Interviewer: What is the starting design, and how does it sit on its target?

The target, a YciI family protein from Halocynthiibacter: MPRFILAYIPGNAPQPSPDEGAAHRKRYESWIKDNGDAILEPANPFGPSQNISTEGSGESKILKGMMGYTLIEAADMDAATAIAKSCPFLEMGTIDVAPLMSM

The starting nanobody: DVQLVESGGGSVQAGGSLRLSCAASGKTRLINALGWFRQAPGKEREGVAAGSTRSGSTYYADSVKGRFTVSLDNAENTVYLQMNSLKPEDTALYYCAAKLFFFGSPLDPDDYAYWGQGTQVTVSS

Computed backbone of the complex, before any changes:
Amino acid sequence: MPRFILAYIPGNAPQPSPDEGAAHRKRYESWIKDNGDAILEPANPFGPSQNISTEGSGESKILKGMMGYTLIEAADMDAATAIAKSCPFLEMGTIDVAPLMSM
Amino acid sequence: DVQLVESGGGSVQAGGSLRLSCAASGKTRLINALGWFRQAPGKEREGVAAGSTRSGSTYYADSVKGRFTVSLDNAENTVYLQMNSLKPEDTALYYCAAKLFFFGSPLDPDDYAYWGQGTQVTVSS
Repeated sequence: MPRFILAYIPGNAPQPSPDEGAAHRKRYESWIKDNGDAILEPANPFGPSQNISTEGSGESKILKGMMGYTLIEAADMDAATAIAKSCPFLEMGTIDVAPLMSM
Repeated sequence: DVQLVESGGGSVQAGGSLRLSCAASGKTRLINALGWFRQAPGKEREGVAAGSTRSGSTYYADSVKGRFTVSLDNAENTVYLQMNSLKPEDTALYYCAAKLFFFGSPLDPDDYAYWGQGTQVTVSS
């Protein structure tokens, strides 16, 4: 079954109250449980990222601001985006969805 | 669906040591962290120690730093708690718990999705 990466990009949403934050985290827990058969690697957070070129190290270009990713299995892009559309992370950012190509 | 089974609890004298184990089974690939919590009679459940199954990072309550060590065996999906220099105030029901996502706190029980039944630790003076 094809694999897809869901990369988490935080937005500019206001910080929730403690009760809203706790409720939001419970929705994440439910989303993981509901999609447990599809999830190959649940959330993997990124540490600090860098851009490396022949000129040396610089500020990250693509991964800058990304929080991490989830790796899933899905039949196609439509199925993968359906899983991403149900993800509570969309309340505080966006998700890039990309297939991992097989050789 | 994750199941957690604790073992290794018991009674010891103050200054003694115990080693707790917690084996996870089921959909263990969903686990982000495994943690130890405790609840003494009349007190709230509190975080003791936790380890990330992804990074191997460990976290400790201030009250146990230097005395307790958490370790993970990711191949067996097992977390251990080595408890040294035990004090009577460490007496509690100790729970293993599993956290499914990296958001939240490693020591906040409200951020943990699955819980074991607990194992009693009693430290006599």

Designer: Every structure and binding outcome here is a computed prediction, not a measurement. Numbering runs sequentially along each chain.

The binder's CDR3 lies along a target helix from Arg25 to Lys33 and reaches a loop at Ala43 and Pro45. CDR1 meets the target around Gly36, Asp37 and Ile39, while CDR2 touches its Pro42. The best design so far, the template, is the basis and comparison for each round.

Interviewer: Round one combines F102Q and D111Y. What do the original residues do?

Designer: Phe102 rests on the target's Ala43 and Pro45, and Asp111 forms a salt bridge with its Arg25. The pair is predicted to weaken binding sharply, leaving no reliable pose. Losing either the nonpolar contact or the charge pairing could be responsible.

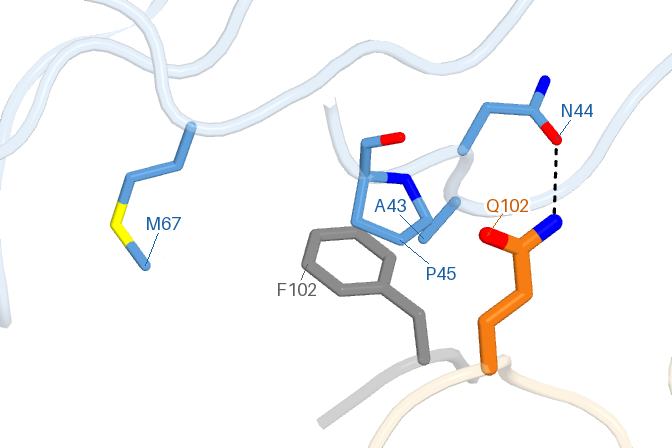
F102Q near target Ala43, Asn44, Pro45 and Met67, with the old side chain gray, the new one orange and target residues blue. These views use one predicted model apiece and draw its polar contacts as dashes; the description keeps to bonds found in a majority of the models.

Interviewer: What about F102W with Y114F?

Designer: Phe102 covers that same loop, and Tyr114 leans on the target's Lys33. The modelled interface is essentially unchanged, so the template stays. Both new rings keep their predecessors' contacts, suggesting that Tyr114's hydroxyl adds little.

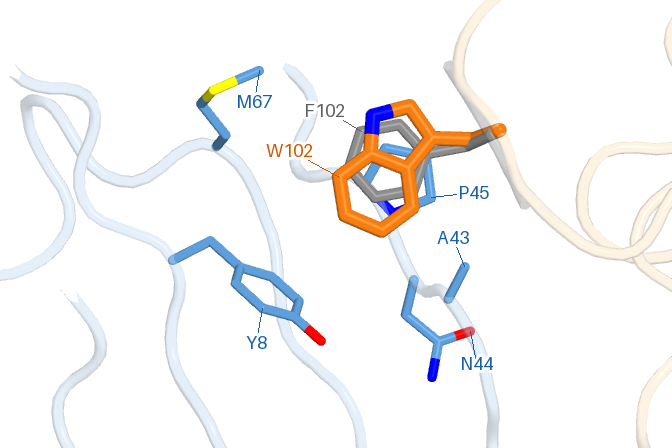
F102W with target Tyr8, Ala43, Asn44, Pro45 and Met67.

Interviewer: And A113R?

Designer: Ala113 sits against the target's Glu29. The variant is expected to be a much weaker binder, with no trustworthy placement. Arginine might seem suited to glutamate, but it may be too long here, and the target's Lys26 and Lys33 could repel it.

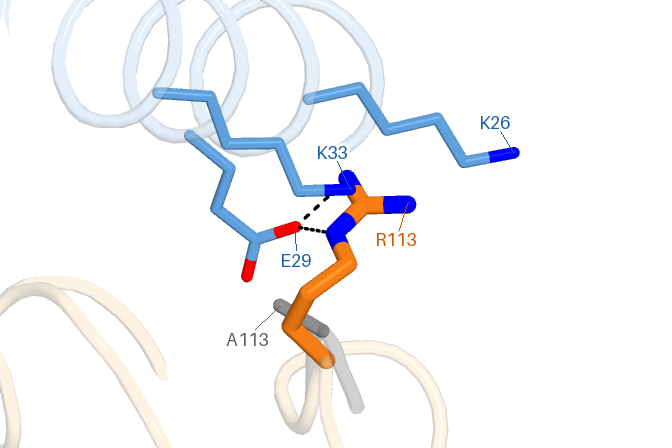
A113R with target Lys26, Glu29 and Lys33.

Interviewer: How do R29H and F102P fare?

Designer: In CDR1, Arg29 hydrogen-bonds to the target backbone at Gly36 and Ile39, while CDR3's Phe102 meets Ala43 and Pro45. The modelled interface improves, and both substitutions enter the template. His29 keeps the Ile39 bond and adds contact with the target's Leu40. Pro102 retains the loop contacts, though the binder's Phe103 leaves target Met67. Histidine's added packing or proline's rigidity may help, but their effects aren't separated.

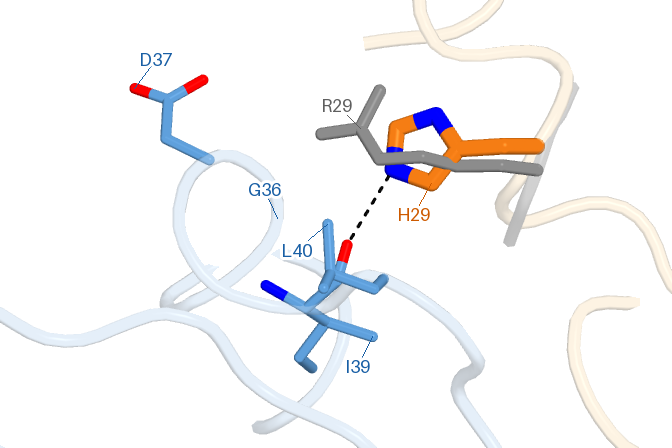
R29H with target Gly36, Asp37, Ile39 and Leu40.

Interviewer: What happens with L30F and L100F?

Designer: Both leucines touch the target's Ile32, and Leu30 also contacts Gly36 and Ile39. Together the substitutions are predicted to diminish binding greatly, and the pose becomes uncertain. The bulkier rings probably crowd this patch, though either could be the cause.

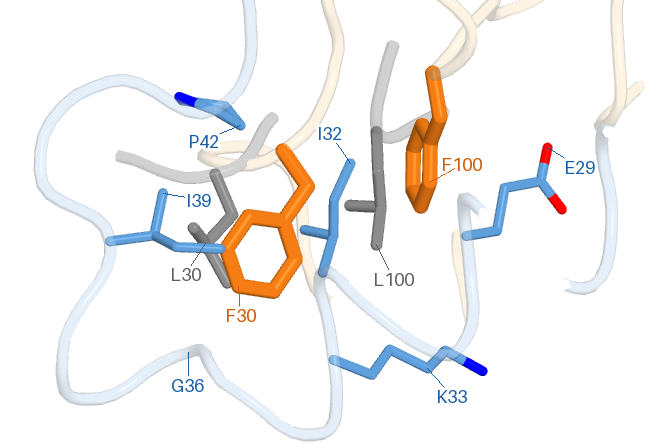
L30F and L100F with target Glu29, Ile32, Lys33, Gly36, Ile39 and Pro42.

Interviewer: What does D111E do?

Designer: Asp111 pairs with the target's Arg25. With glutamate, the modelled interaction gets weaker. The salt bridge survives and the binder's Phe103 gains target Pro45, but its Phe101 loses Glu29 and Ile32. In this template, the longer side chain may shift CDR3.

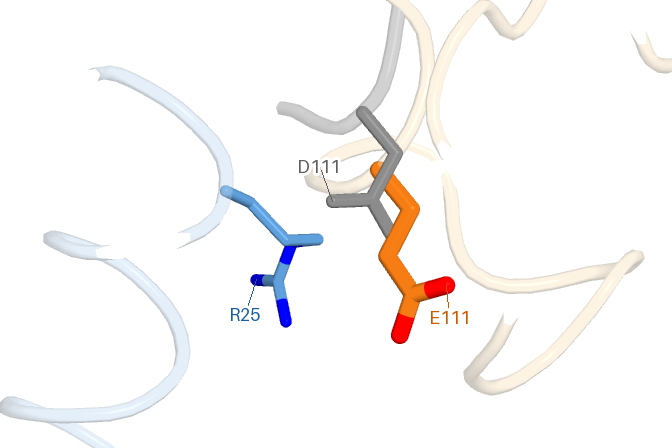
D111E with target Arg25.

Interviewer: And D111Q, replacing that same partner of the target's Arg25?

Designer: It is predicted to weaken binding too. Gln111 touches Arg25 without a salt bridge, and the binder's Asp110 moves its backbone hydrogen bond from target Lys26 to Arg25. Phe101 loses the same contacts as with glutamate, so length may matter here, beyond charge.

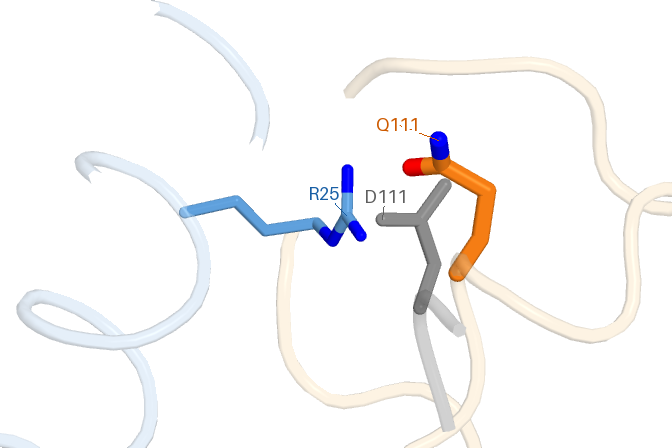
D111Q with target Arg25.

Interviewer: What about L30F by itself?

Designer: Leu30 nestles among the target's Ile32, Gly36 and Ile39. The modelled interface deteriorates severely, and no dependable pose emerges. This substitution is therefore damaging without L100F, probably because a rigid ring cannot fit so close to the helix.

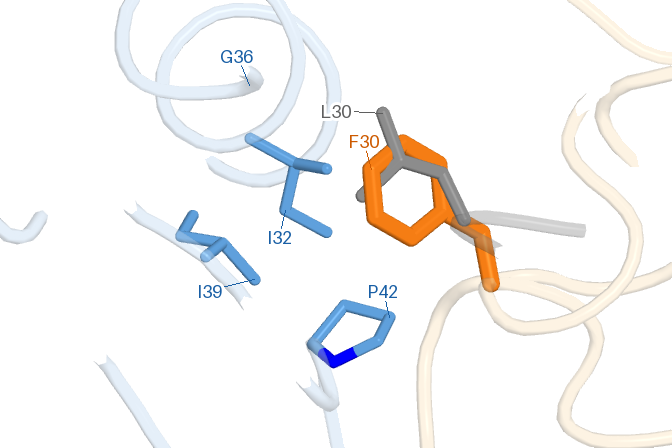
L30F with target Ile32, Gly36, Ile39 and Pro42.

Interviewer: Next come G104S and Y114F.

Designer: CDR3's Gly104 grazes the target's Arg25, and Tyr114 contacts its Lys33. This pair is expected to be a far weaker binder. Both positions keep their contacts, but others rearrange: the binder's His29 loses target Leu40, and Phe101 trades Glu29 and Ile32 for His24. Since Y114F appeared in a neutral round, I suspect the loop needs glycine's flexibility, though G104S isn't tested alone.

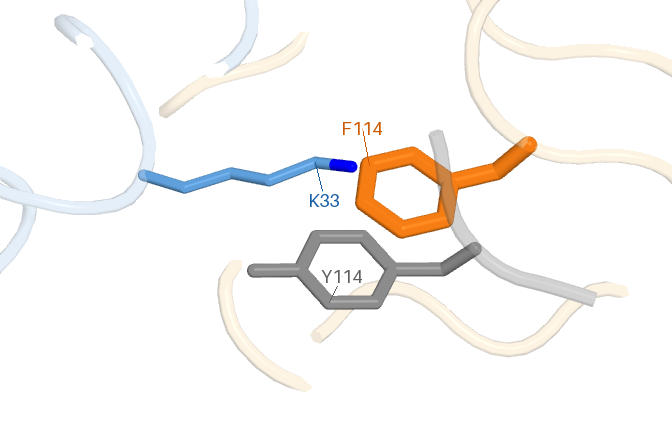
Y114F with target Lys33.

Interviewer: How about F101N?

Designer: Phe101, in CDR3, now lies against the target's Arg25, Glu29 and Ile32. The substitution is predicted to diminish binding. Asn101 only brushes Arg25, Tyr28 and Glu29, although the binder's Phe103 picks up Arg25. A small polar side chain likely covers this helix face poorly.

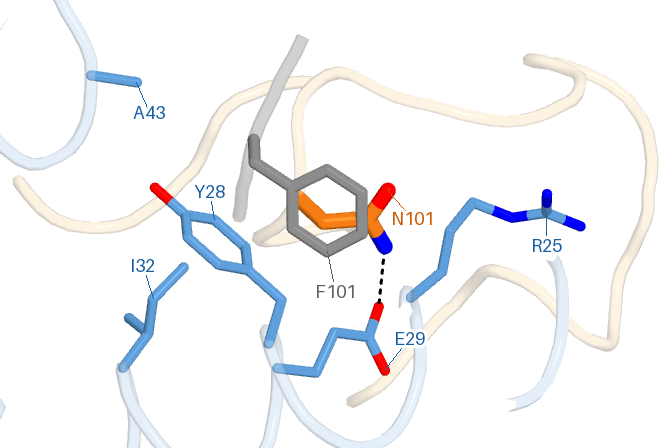
F101N with target Arg25, Tyr28, Glu29, Ile32 and Ala43.

Interviewer: And H29F together with Y114F?

Designer: His29 bonds to the target's Ile39 backbone and touches Leu40, while Tyr114 meets its Lys33. The modelled interaction gets much weaker, with no credible pose. Phenylalanine at 29 is the likelier cause, since it cannot donate a side-chain hydrogen bond as arginine and histidine can.

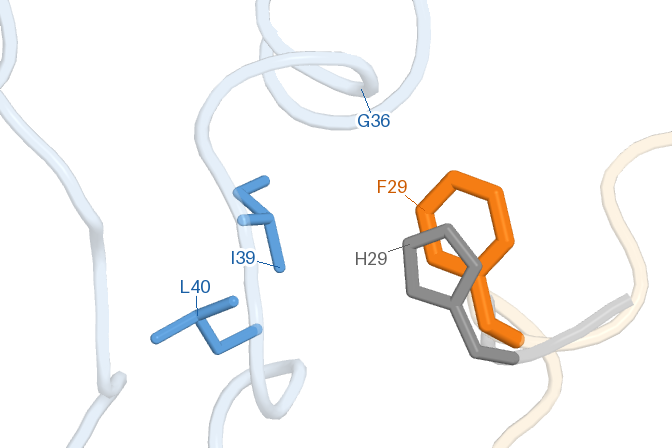
H29F with target Gly36, Ile39 and Leu40.

Interviewer: What follows from D110T and A113F?

Designer: Asp110 has a backbone hydrogen bond to the target's Lys26, and Ala113 touches its Glu29. The modelled interface deteriorates greatly. Thr110 keeps the bond and Phe113 reaches both Glu29 and Lys33, but the binder's Tyr114 loses Lys33 and its Phe101 loses Ile32. The ring may displace its neighbors, though removing the negative charge could also matter.

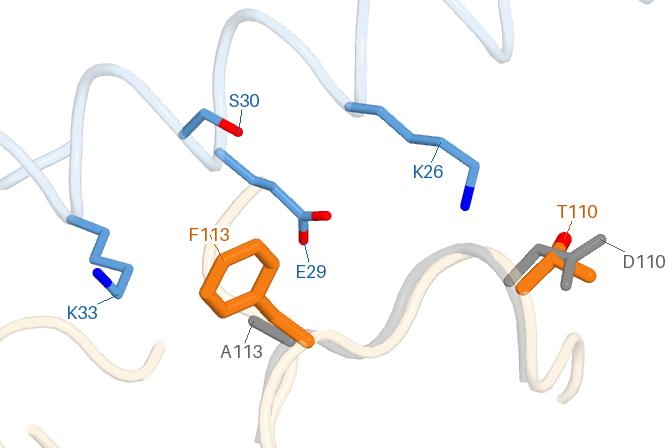
A113F and D110T with target Lys26, Glu29, Ser30 and Lys33.

Interviewer: What about F101L?

Designer: Again, Phe101 contacts the target's Arg25, Glu29 and Ile32. Leucine is predicted to strengthen binding and joins the template. It settles against Arg25 and Tyr28, and the binder's Phe103 gains target Pro45. Unlike asparagine, leucine stays nonpolar, and it may fit more comfortably than the ring.

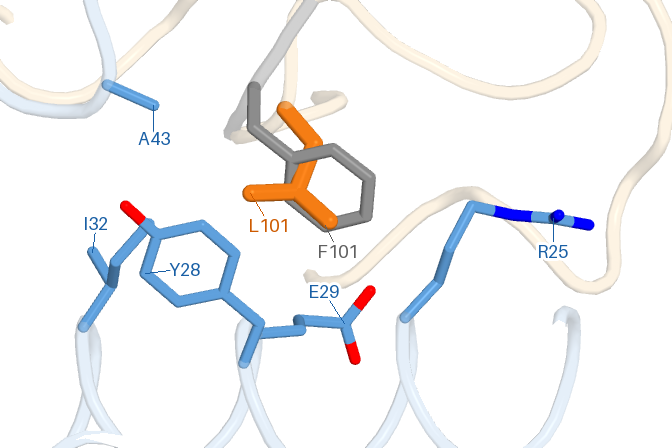
F101L with target Arg25, Tyr28, Glu29, Ile32 and Ala43.

Interviewer: How do D110E and D111E behave together?

Designer: Asp110 holds the backbone bond to the target's Lys26, and Asp111 the salt bridge to its Arg25. Predicted binding stays about level, so neither is adopted. The glutamates preserve both interactions, and Glu111 also lies against Arg25. Its earlier cost thus seems to depend on context, perhaps eased by Leu101 or Glu110.

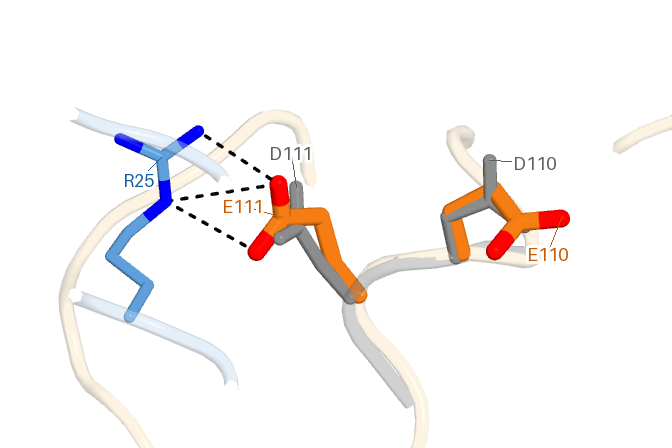
D111E and D110E with target Arg25.

Interviewer: What about K27R, R54V, F103Y and D111S at once?

Designer: CDR1's Lys27 pairs with the target's Asp37, and CDR2's Arg54 skims its Pro42. Phe103 touches target Pro45, and Asp111 pairs with Arg25. The combination is predicted to weaken binding substantially. Arg27 keeps its salt bridge, Val54 makes no lasting contact, and Tyr103 shifts to Arg25. Ser111 merely grazes target Glu29, and the binder's Leu100 loses Ile32. The missing Arg25 salt bridge is a plausible cause, but no substitution is isolated.

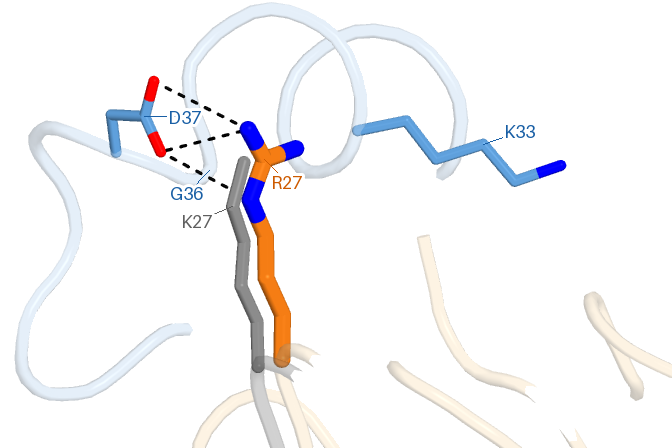
K27R with target Lys33, Gly36 and Asp37.

Interviewer: And S105P, D110E, D111E and Y112N, all in CDR3?

Designer: Ser105 has no stable target contact, the aspartates engage the target's Lys26 and Arg25, and Tyr112 lightly touches its Lys26 and Glu29. The set is predicted to boost binding and becomes the template. The glutamates maintain their interactions, Pro105 brushes Arg25, and Asn112 adds a backbone hydrogen bond to Lys26. Because the glutamate pair alone was neutral, the gain probably involves that bond, proline stiffening the loop, or both.

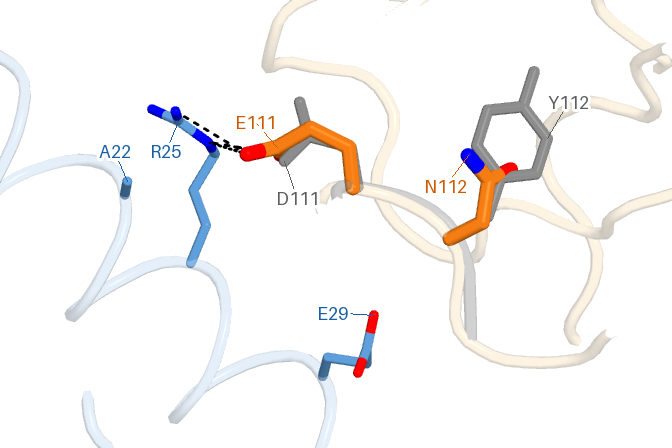
D111E and Y112N with target Ala22, Arg25 and Glu29.

Interviewer: Which design comes out best overall?

Designer: That last one, carrying R29H, F101L, F102P, S105P, D110E, D111E and Y112N. It is expected to be a far stronger binder than the start, and its interface is predicted with confidence.

Its sequence: DVQLVESGGGSVQAGGSLRLSCAASGKTHLINALGWFRQAPGKEREGVAAGSTRSGSTYYADSVKGRFTVSLDNAENTVYLQMNSLKPEDTALYYCAAKLLPFGPPLDPEENAYWGQGTQVTVSS

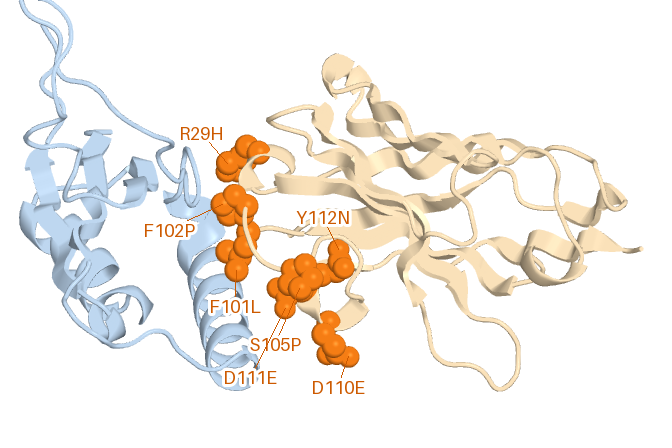
The whole final complex, with the target pale blue, the binder pale orange and side chains that differ from the start as orange spheres.

Interviewer: So what does this target want from a binder?

Designer: The predictions favor nonpolar side chains of moderate size along the helix: leucines at binder positions 30 and 100 against the target's Ile32, and at 101 against its Arg25 and Tyr28. Proline or an aromatic ring at 102 covers the target's Ala43 and Pro45.

Around that core, they favor an acid at 111 for the target's Arg25, a base at 27 for its Asp37, and a hydrogen-bond donor at 29 for its Ile39 backbone. Binder positions 110 and 112 add backbone bonds to target Lys26, and a ring at 114 rests on Lys33.

The predictions argue against phenylalanine at 30, asparagine at 101, bulk at 113 and losing the charge at 111. More tentatively, since these substitutions come only in pairs, they disfavor phenylalanine at 29 and replacing Gly104.